Engineer: The target is Type VII secretion system protein EssD-like domain-containing protein, from the Terrabacteria group.

Target sequence: MTGKGLKEYVGNAFDAAGKLKPDVKYKAGEHQYDYETDHLGRIEKFSADDLKLTARDDRLPHDPKTPGKESGDHAGHLAGDRFGGSPELDNLVSQSSNINLSQYKKIENEWAKALNTKPPKHVSVDVKVNYDGDSLRPSGFKVTYEIDGKITVRNLTN

Starting minibinder: QPYYYSDDDLPYDPELLGEDYELPPQNSSDEEFIDFYRENYPGYAEKLEEYLEKYRQSEEEAAQ

Here is the predicted structure of the unmutated complex.
Amino acid sequence: MTGKGLKEYVGNAFDAAGKLKPDVKYKAGEHQYDYETDHLGRIEKFSADDLKLTARDDRLPHDPKTPGKESGDHAGHLAGDRFGGSPELDNLVSQSSNINLSQYKKIENEWAKALNTKPPKHVSVDVKVNYDGDSLRPSGFKVTYEIDGKITVRNLTN
Amino acid sequence: QPYYYSDDDLPYDPELLGEDYELPPQNSSDEEFIDFYRENYPGYAEKLEEYLEKYRQSEEEAAQ
Repeated sequence: MTGKGLKEYVGNAFDAAGKLKPDVKYKAGEHQYDYETDHLGRIEKFSADDLKLTARDDRLPHDPKTPGKESGDHAGHLAGDRFGGSPELDNLVSQSSNINLSQYKKIENEWAKALNTKPPKHVSVDVKVNYDGDSLRPSGFKVTYEIDGKITVRNLTN
Repeated sequence: QPYYYSDDDLPYDPELLGEDYELPPQNSSDEEFIDFYRENYPGYAEKLEEYLEKYRQSEEEAAQ
């Protein structure tokens, strides 16, 4: 048992070796979205109280070397580049191609559609990243989001 | 840093998918999920296959 039971925010999510610090909270990306790591330094939560589109015109190149990556996996953004998500490992997990290009992507398209209405709808997002045992590759994602007061939950298997 | 393909390089295409398109089963293998699009959304499947070929080539170059 830790003495405090609460995670502390840090200004730099990465340790000196370039790995995510365990048991911390941090902010990342253009809009400073919220993240948490677990005891193994794995991203276990991403949240955005107020999801926004990126102000940039171009895509940022991202780090392809996500932890636990298996053959055929993609470096998947928890907050997509179009939402101003960081291109670094503080926002990236290993995802199957089906999850990255289909399942998670359709959810992100729904968010982007809501943000592109006139006036834009409010979108809040909470993604819990699940792992089996000590694996560095996510086993799944529980995506909870609210668009103009309507809450939706999607459970994804990675 | 080298350019790597992301899901943003495969844009949503409502003319080929529709507004409320169906998804492959979540437990699909890579070939099964591609086959789902070949069978149900063949125009989109062509874009998906082009993207995956470019993605594969960029991964091979990065491994050099």

All structures and binding effects discussed here are predicted, not measured.

What do the binder changes Y4F and P24I do in the first trial?

Analyst: They are predicted to be very harmful, so the starting design remains the parent. Its Tyr4 lies against target Pro64 and makes a backbone hydrogen bond to Arg59, while its Pro24 rests on target Ser102 and makes one to Gln103. The variant has no reliable placement. Losing proline's rigid ring may loosen the loop, but neither change is isolated.

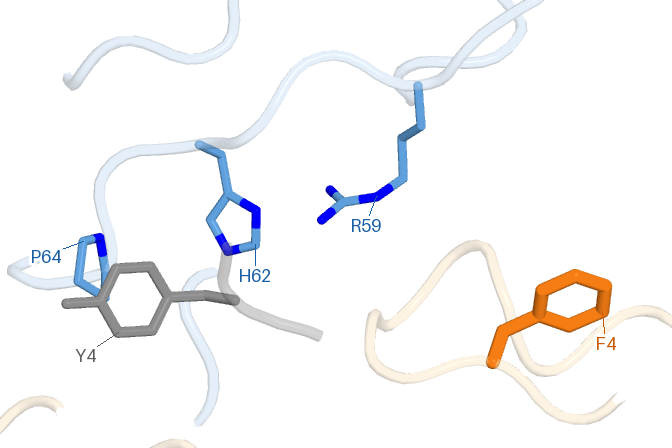
Y4F, with the old side chain gray, the new one orange, and target Arg59, His62 and Pro64 blue. Each close-up shows one of several predicted models, with close polar atoms joined by dashes; the discussion ignores those that don't recur across predictions.

Engineer: What about L23F with L52A?

Analyst: That pair is predicted to be harmful. In the parent, loop residue Leu23 nestles against target Ser102, Gln103 and Lys106, while Leu52 in the second helix grazes target His74 and Leu101. The variant's position is too uncertain to show what replaces these contacts.

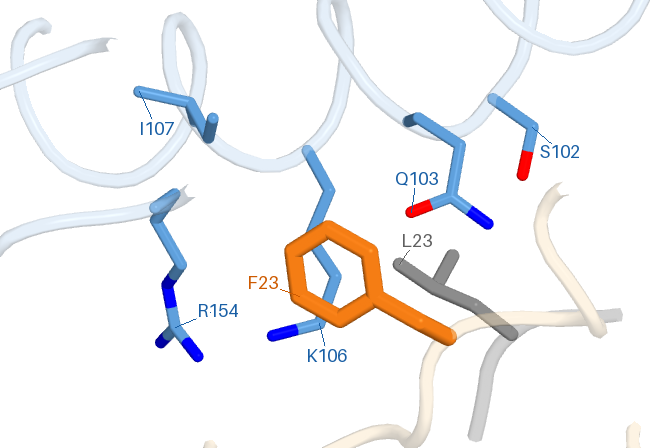
L23F with target Ser102, Gln103, Lys106, Ile107 and Arg154.

Engineer: And Q26Y with Y51A?

Analyst: These are also predicted to be harmful. The binder's loop residue Gln26 hydrogen-bonds to the backbone of target Asn155 and Thr157, whereas tyrosine only leans on Gln103 and Thr157. In the binder's second helix, Ala51 gives up the ring's contact with target Leu101, although binder Leu48 and Leu52 now pack there. Either loss could matter.

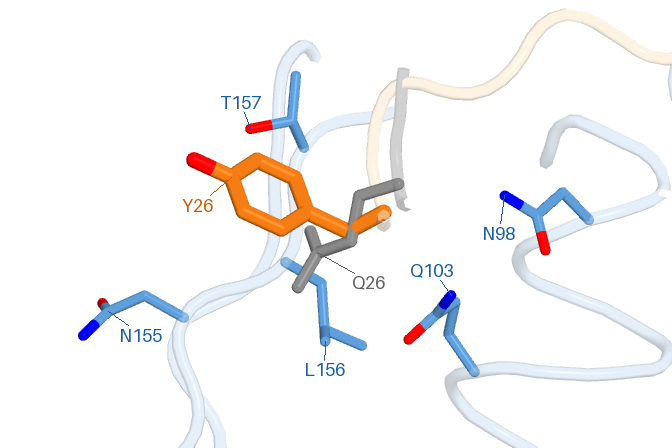
Q26Y with target Gln103, Asn155, Leu156 and Thr157.

Engineer: How do P11V and P24M fare?

Analyst: They are predicted to be strongly harmful, leaving no dependable bound arrangement. The parent's Pro11 only brushes target Lys105, but its Pro24 engages target Ser102 and Gln103. Removing both prolines plausibly makes the loop harder to hold in shape.

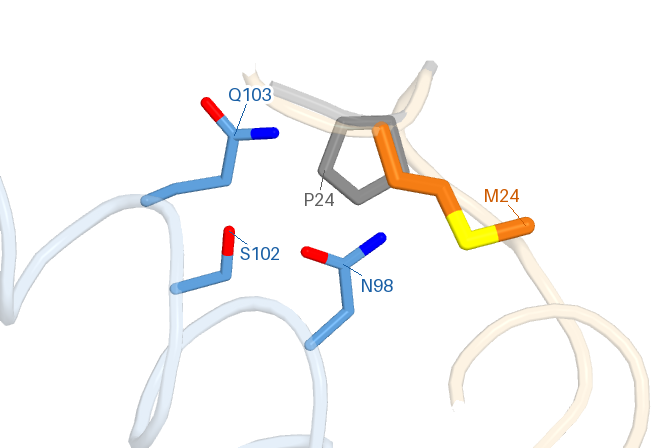
P24M with target Asn98, Ser102 and Gln103.

Engineer: What if L23E accompanies Q26Y?

Analyst: The combination is predicted to be harmful. Binder Glu23 keeps the contact with target Lys106 and hydrogen-bonds to Asn109, while binder Tyr26 moves to target Lys106, Ile107 and Arg154 and bonds to Glu110. The binder shifts, gaining salt bridges but losing backbone bonds to target Arg59 and Lys105. The new contacts apparently do not repay the old.

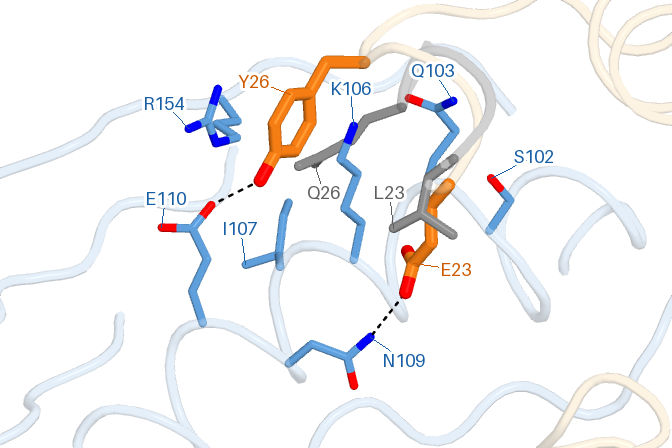
Q26Y and L23E with target Lys106, Ile107, Asn109, Glu110 and Arg154.

Engineer: What does L23F do alongside D30N?

Analyst: Together they are predicted to be harmful. Binder Phe23 reaches target Ile107 but leaves Ser102. In the binder's first helix, Asn30 trades a hydrogen bond with target Ser97 for one with the Asn98 backbone, and binder Pro25 loses its own bond to Asn98. The larger ring may displace the loop.

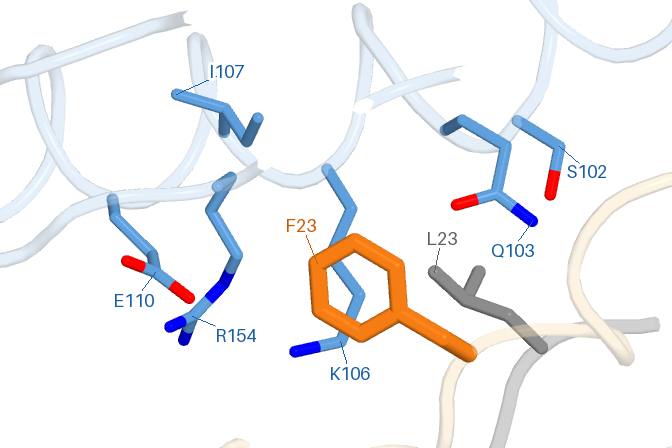
L23F with target Gln103, Lys106, Ile107 and Glu110.

Engineer: And L23D with S29T?

Analyst: This trial is predicted to be harmful, with no trustworthy placement. Binder Ser29, in a loop, has no lasting target contact to lose. Suspicion therefore falls on Asp23, whose short, charged side chain would poorly replace leucine against the target's helix.

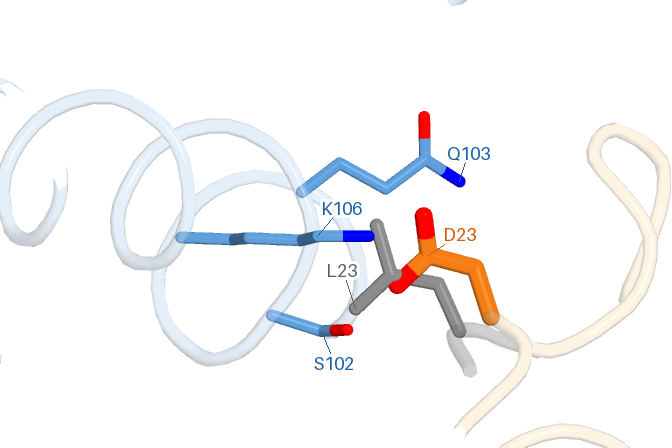
L23D with target Ser102, Gln103 and Lys106.

Engineer: What happens with Y21V and L23N?

Analyst: They are predicted to be severely harmful. The parent's loop residues Tyr21 and Leu23 both lie against target Lys106, which also bonds to the Tyr21 backbone. The new contacts are uncertain, but smaller valine and polar asparagine probably cover the lysine's hydrocarbon stem less well.

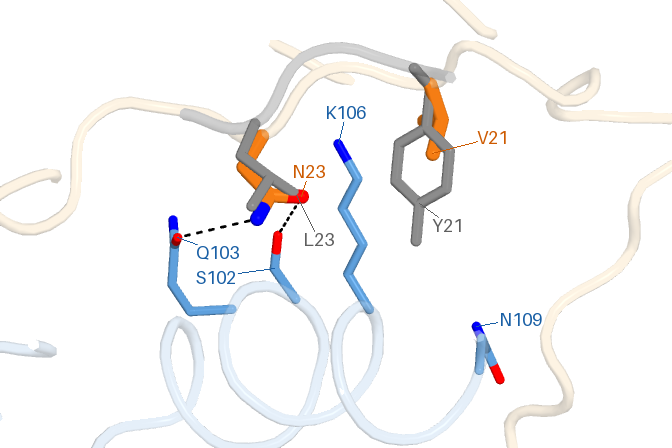
L23N and Y21V with target Ser102, Gln103, Lys106 and Asn109.

Engineer: How about L23D with Y37R?

Analyst: That is predicted to be very harmful, and the binder cannot be placed reliably. Besides removing Leu23, it removes the first-helix tyrosine that hydrogen-bonds to target Ser102. It fares worse than L23D with S29T, suggesting that Tyr37 matters too.

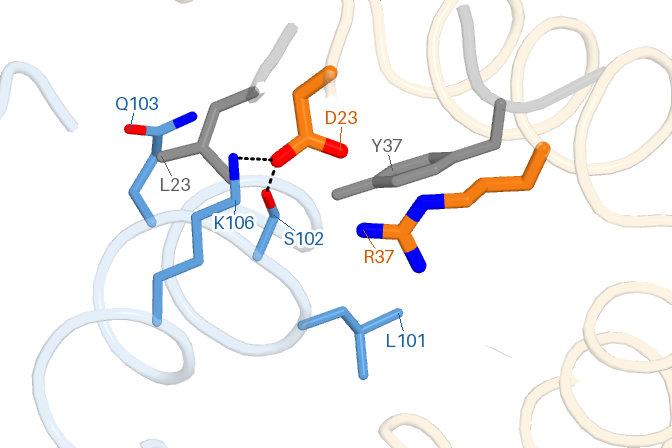
L23D and Y37R with target Leu101, Ser102, Gln103 and Lys106.

Engineer: And Y37H with L48V?

Analyst: These changes are predicted to be harmful. Histidine may be too short to preserve Tyr37's bond to target Ser102, and valine shortens a second-helix side chain that only skims target Leu101. Without a credible bound structure, both explanations remain tentative.

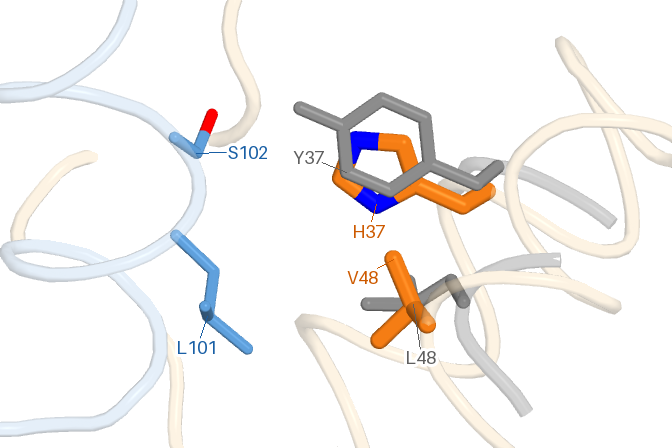
Y37H and L48V with target Leu101 and Ser102.

Engineer: What do Y3V and Y12A do?

Analyst: They are predicted to be harmless, with no real gain, so the parent stays. In the binder's loop, position 3 swaps a glancing contact with target Arg59 for one with Pro61, and Ala12 retains little of tyrosine's packing against target Asn109. Binder Tyr4 loses its backbone bond to Arg59, while binder Asp8 gains contact there. Neither replaced ring seems essential.

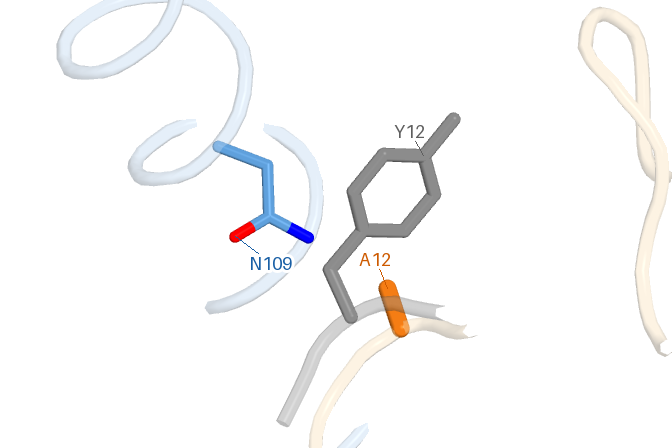
Y12A with target Asn109.

Engineer: What about E19D with Y55R?

Analyst: This pair is predicted to be very helpful, and the variant becomes the parent. In the binder's second helix, Arg55 preserves tyrosine's packing against target His74 and adds a hydrogen bond, as its long stem and polar tip allow. The shorter loop residue Asp19 only grazes target Lys113, where glutamate forms a salt bridge. The His74 bond is a plausible source of the gain, though the changes are not separated.

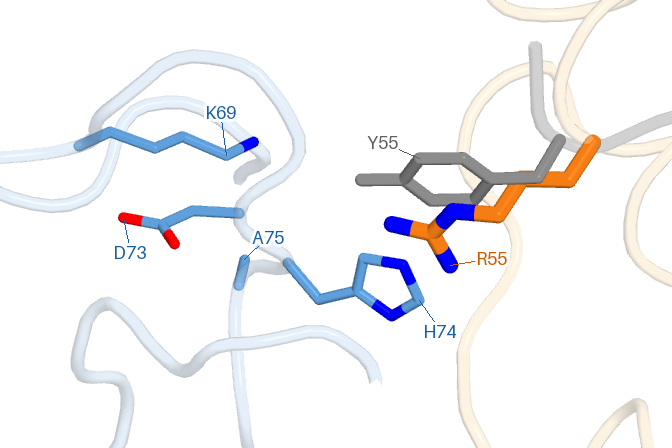
Y55R with target Lys69, Asp73, His74 and Ala75.

Engineer: On that parent, how do F33Y and E39K fare?

Analyst: They are predicted to be helpful, and both carry forward. In the binder's first helix, Tyr33 still rests on target Ser97 and Asn98, though no longer on Leu101, and gains a hydrogen bond to Ser97. Binder Asp30 loses its bond to that serine, and binder Asp7 leaves target Asn100. The hydroxyl may suit this polar patch. Lys39 makes no persistent target contact, but could act through charge.

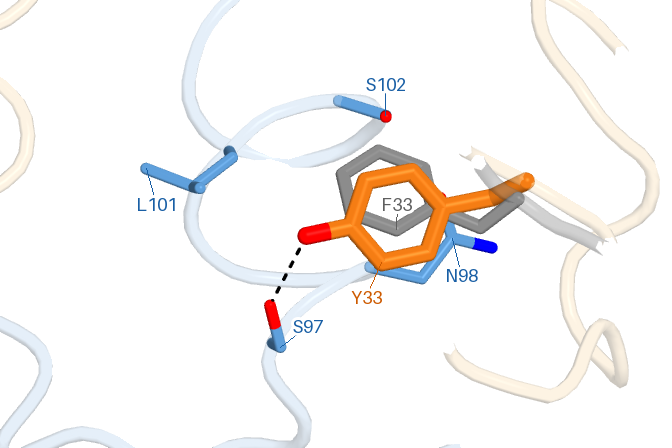
F33Y with target Ser97, Asn98, Leu101 and Ser102.

Engineer: And D7A with D30E?

Analyst: These are predicted to be helpful and join the parent. Binder Ala7 keeps the loop's backbone bond to target Lys105, giving up a salt bridge to it but removing a negative charge near target Glu108. Less repulsion may explain the gain, although binder Asp8 now approaches Glu108. Binder Glu30, like the aspartate it replaces, hardly reaches target Ser97.

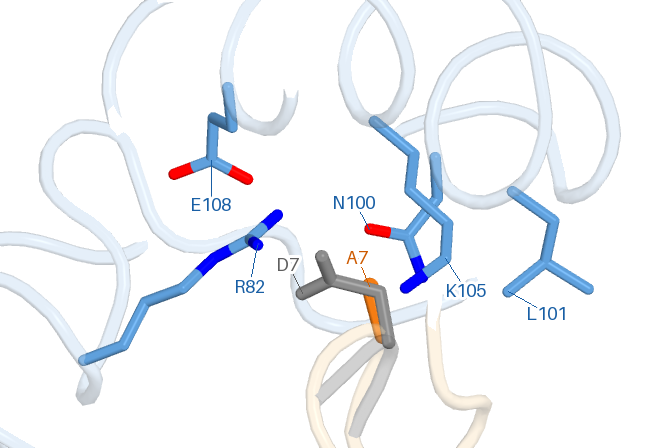
D7A with target Arg82, Asn100, Lys105 and Glu108.

Engineer: What comes of D20W and S28Q?

Analyst: They are predicted to be very harmful, with no convincing placement. Tryptophan cannot reproduce the salt bridge from the binder's loop residue Asp20 to target Lys106. That seems the likelier cost, since binder Ser28 only brushes target Asn98.

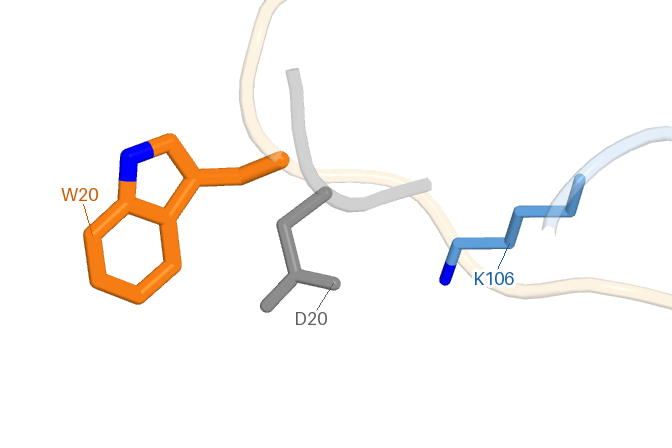
D20W with target Lys106.

Engineer: How about Y12M with L23Y?

Analyst: The pair is predicted to be strongly harmful. Binder Met12 keeps contact with target Asn109 and adds Lys105, but binder Tyr23 loses target Ser102. Binder Leu10 also stops packing against Lys105, and Asp20 loses its bridge to target Lys106. Extra bulk at position 23 may disturb the surrounding loop.

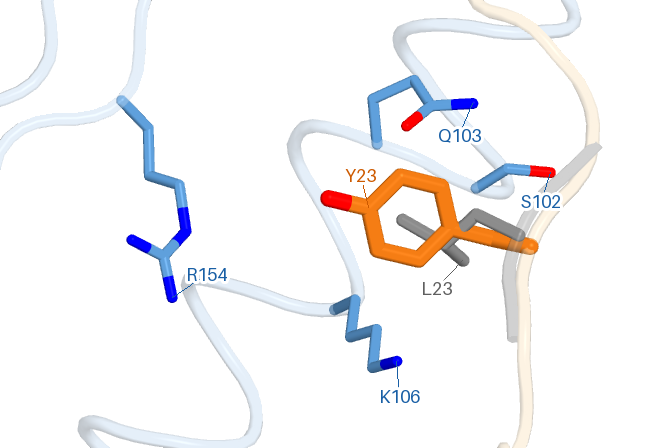
L23Y with target Ser102, Gln103, Lys106 and Arg154.

Engineer: And Y4F with Y44S?

Analyst: These are predicted to be very harmful. Binder Phe4 keeps a backbone bond to target His62 but loses the Arg59 bond and Pro64 packing. Ser44, in the binder's second helix, loses a faint contact with target Lys105. Binder Tyr3 and Ser6 also lose contacts with Arg59, and the Asp20 salt bridge disappears. The contacts do not reveal which change starts this rearrangement.

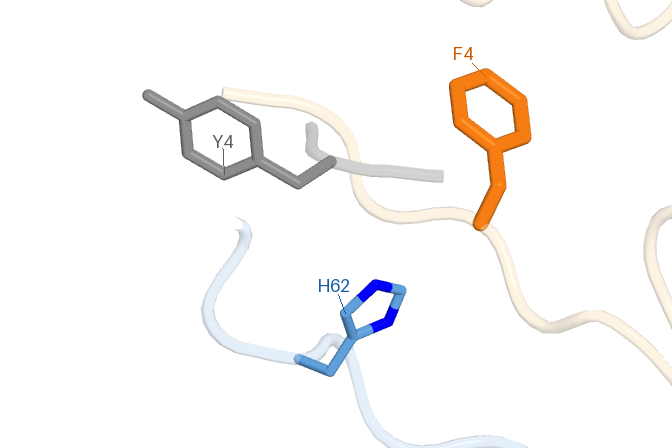
Y4F with target His62.

Engineer: Which design is best overall?

Analyst: The parent carrying D7A, E19D, D30E, F33Y, E39K and Y55R is predicted to bind far better than the start, with a confidently modelled interface.

Final sequence: QPYYYSADDLPYDPELLGDDYELPPQNSSEEEYIDFYRKNYPGYAEKLEEYLEKRRQSEEEAAQ

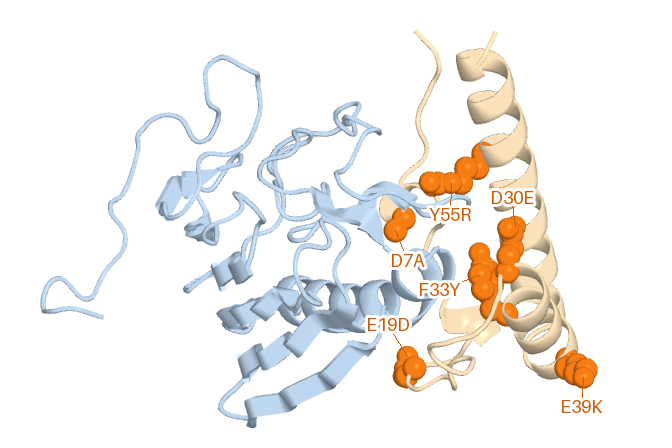
The final complex, with the target pale blue, the binder pale orange and side chains that differ from the start as orange spheres.

Engineer: What does this target want from a binder?

Analyst: The predictions favor a loop fitted closely to the target helix around Ser102, Gln103 and Lys106. On the binder, that means acidic Asp20, aromatic Tyr21, medium-sized hydrophobic Leu23 and rigid Pro24, followed by Gln26, whose amide reaches a target strand's backbone. Binder Tyr4 lies against target Pro64, and binder Asp8, Asp9 and Asp19 pair with target Arg82, Arg59 and Lys113, respectively, in the final model.

From the binder's helices, they favor Tyr33 and Tyr37 hydrogen-bonding to target Ser97 and Ser102, Tyr51 covering target Leu101, and Arg55 both packing against and bonding to target His74. A small neutral residue appears to suit binder position 7, near target Glu108.

They argue against aromatic, acidic or small polar replacements for Leu23, and against giving up Tyr4, Asp20, Pro24, Gln26 or Tyr37. Because every trial pairs two changes, these preferences for individual positions remain inferences.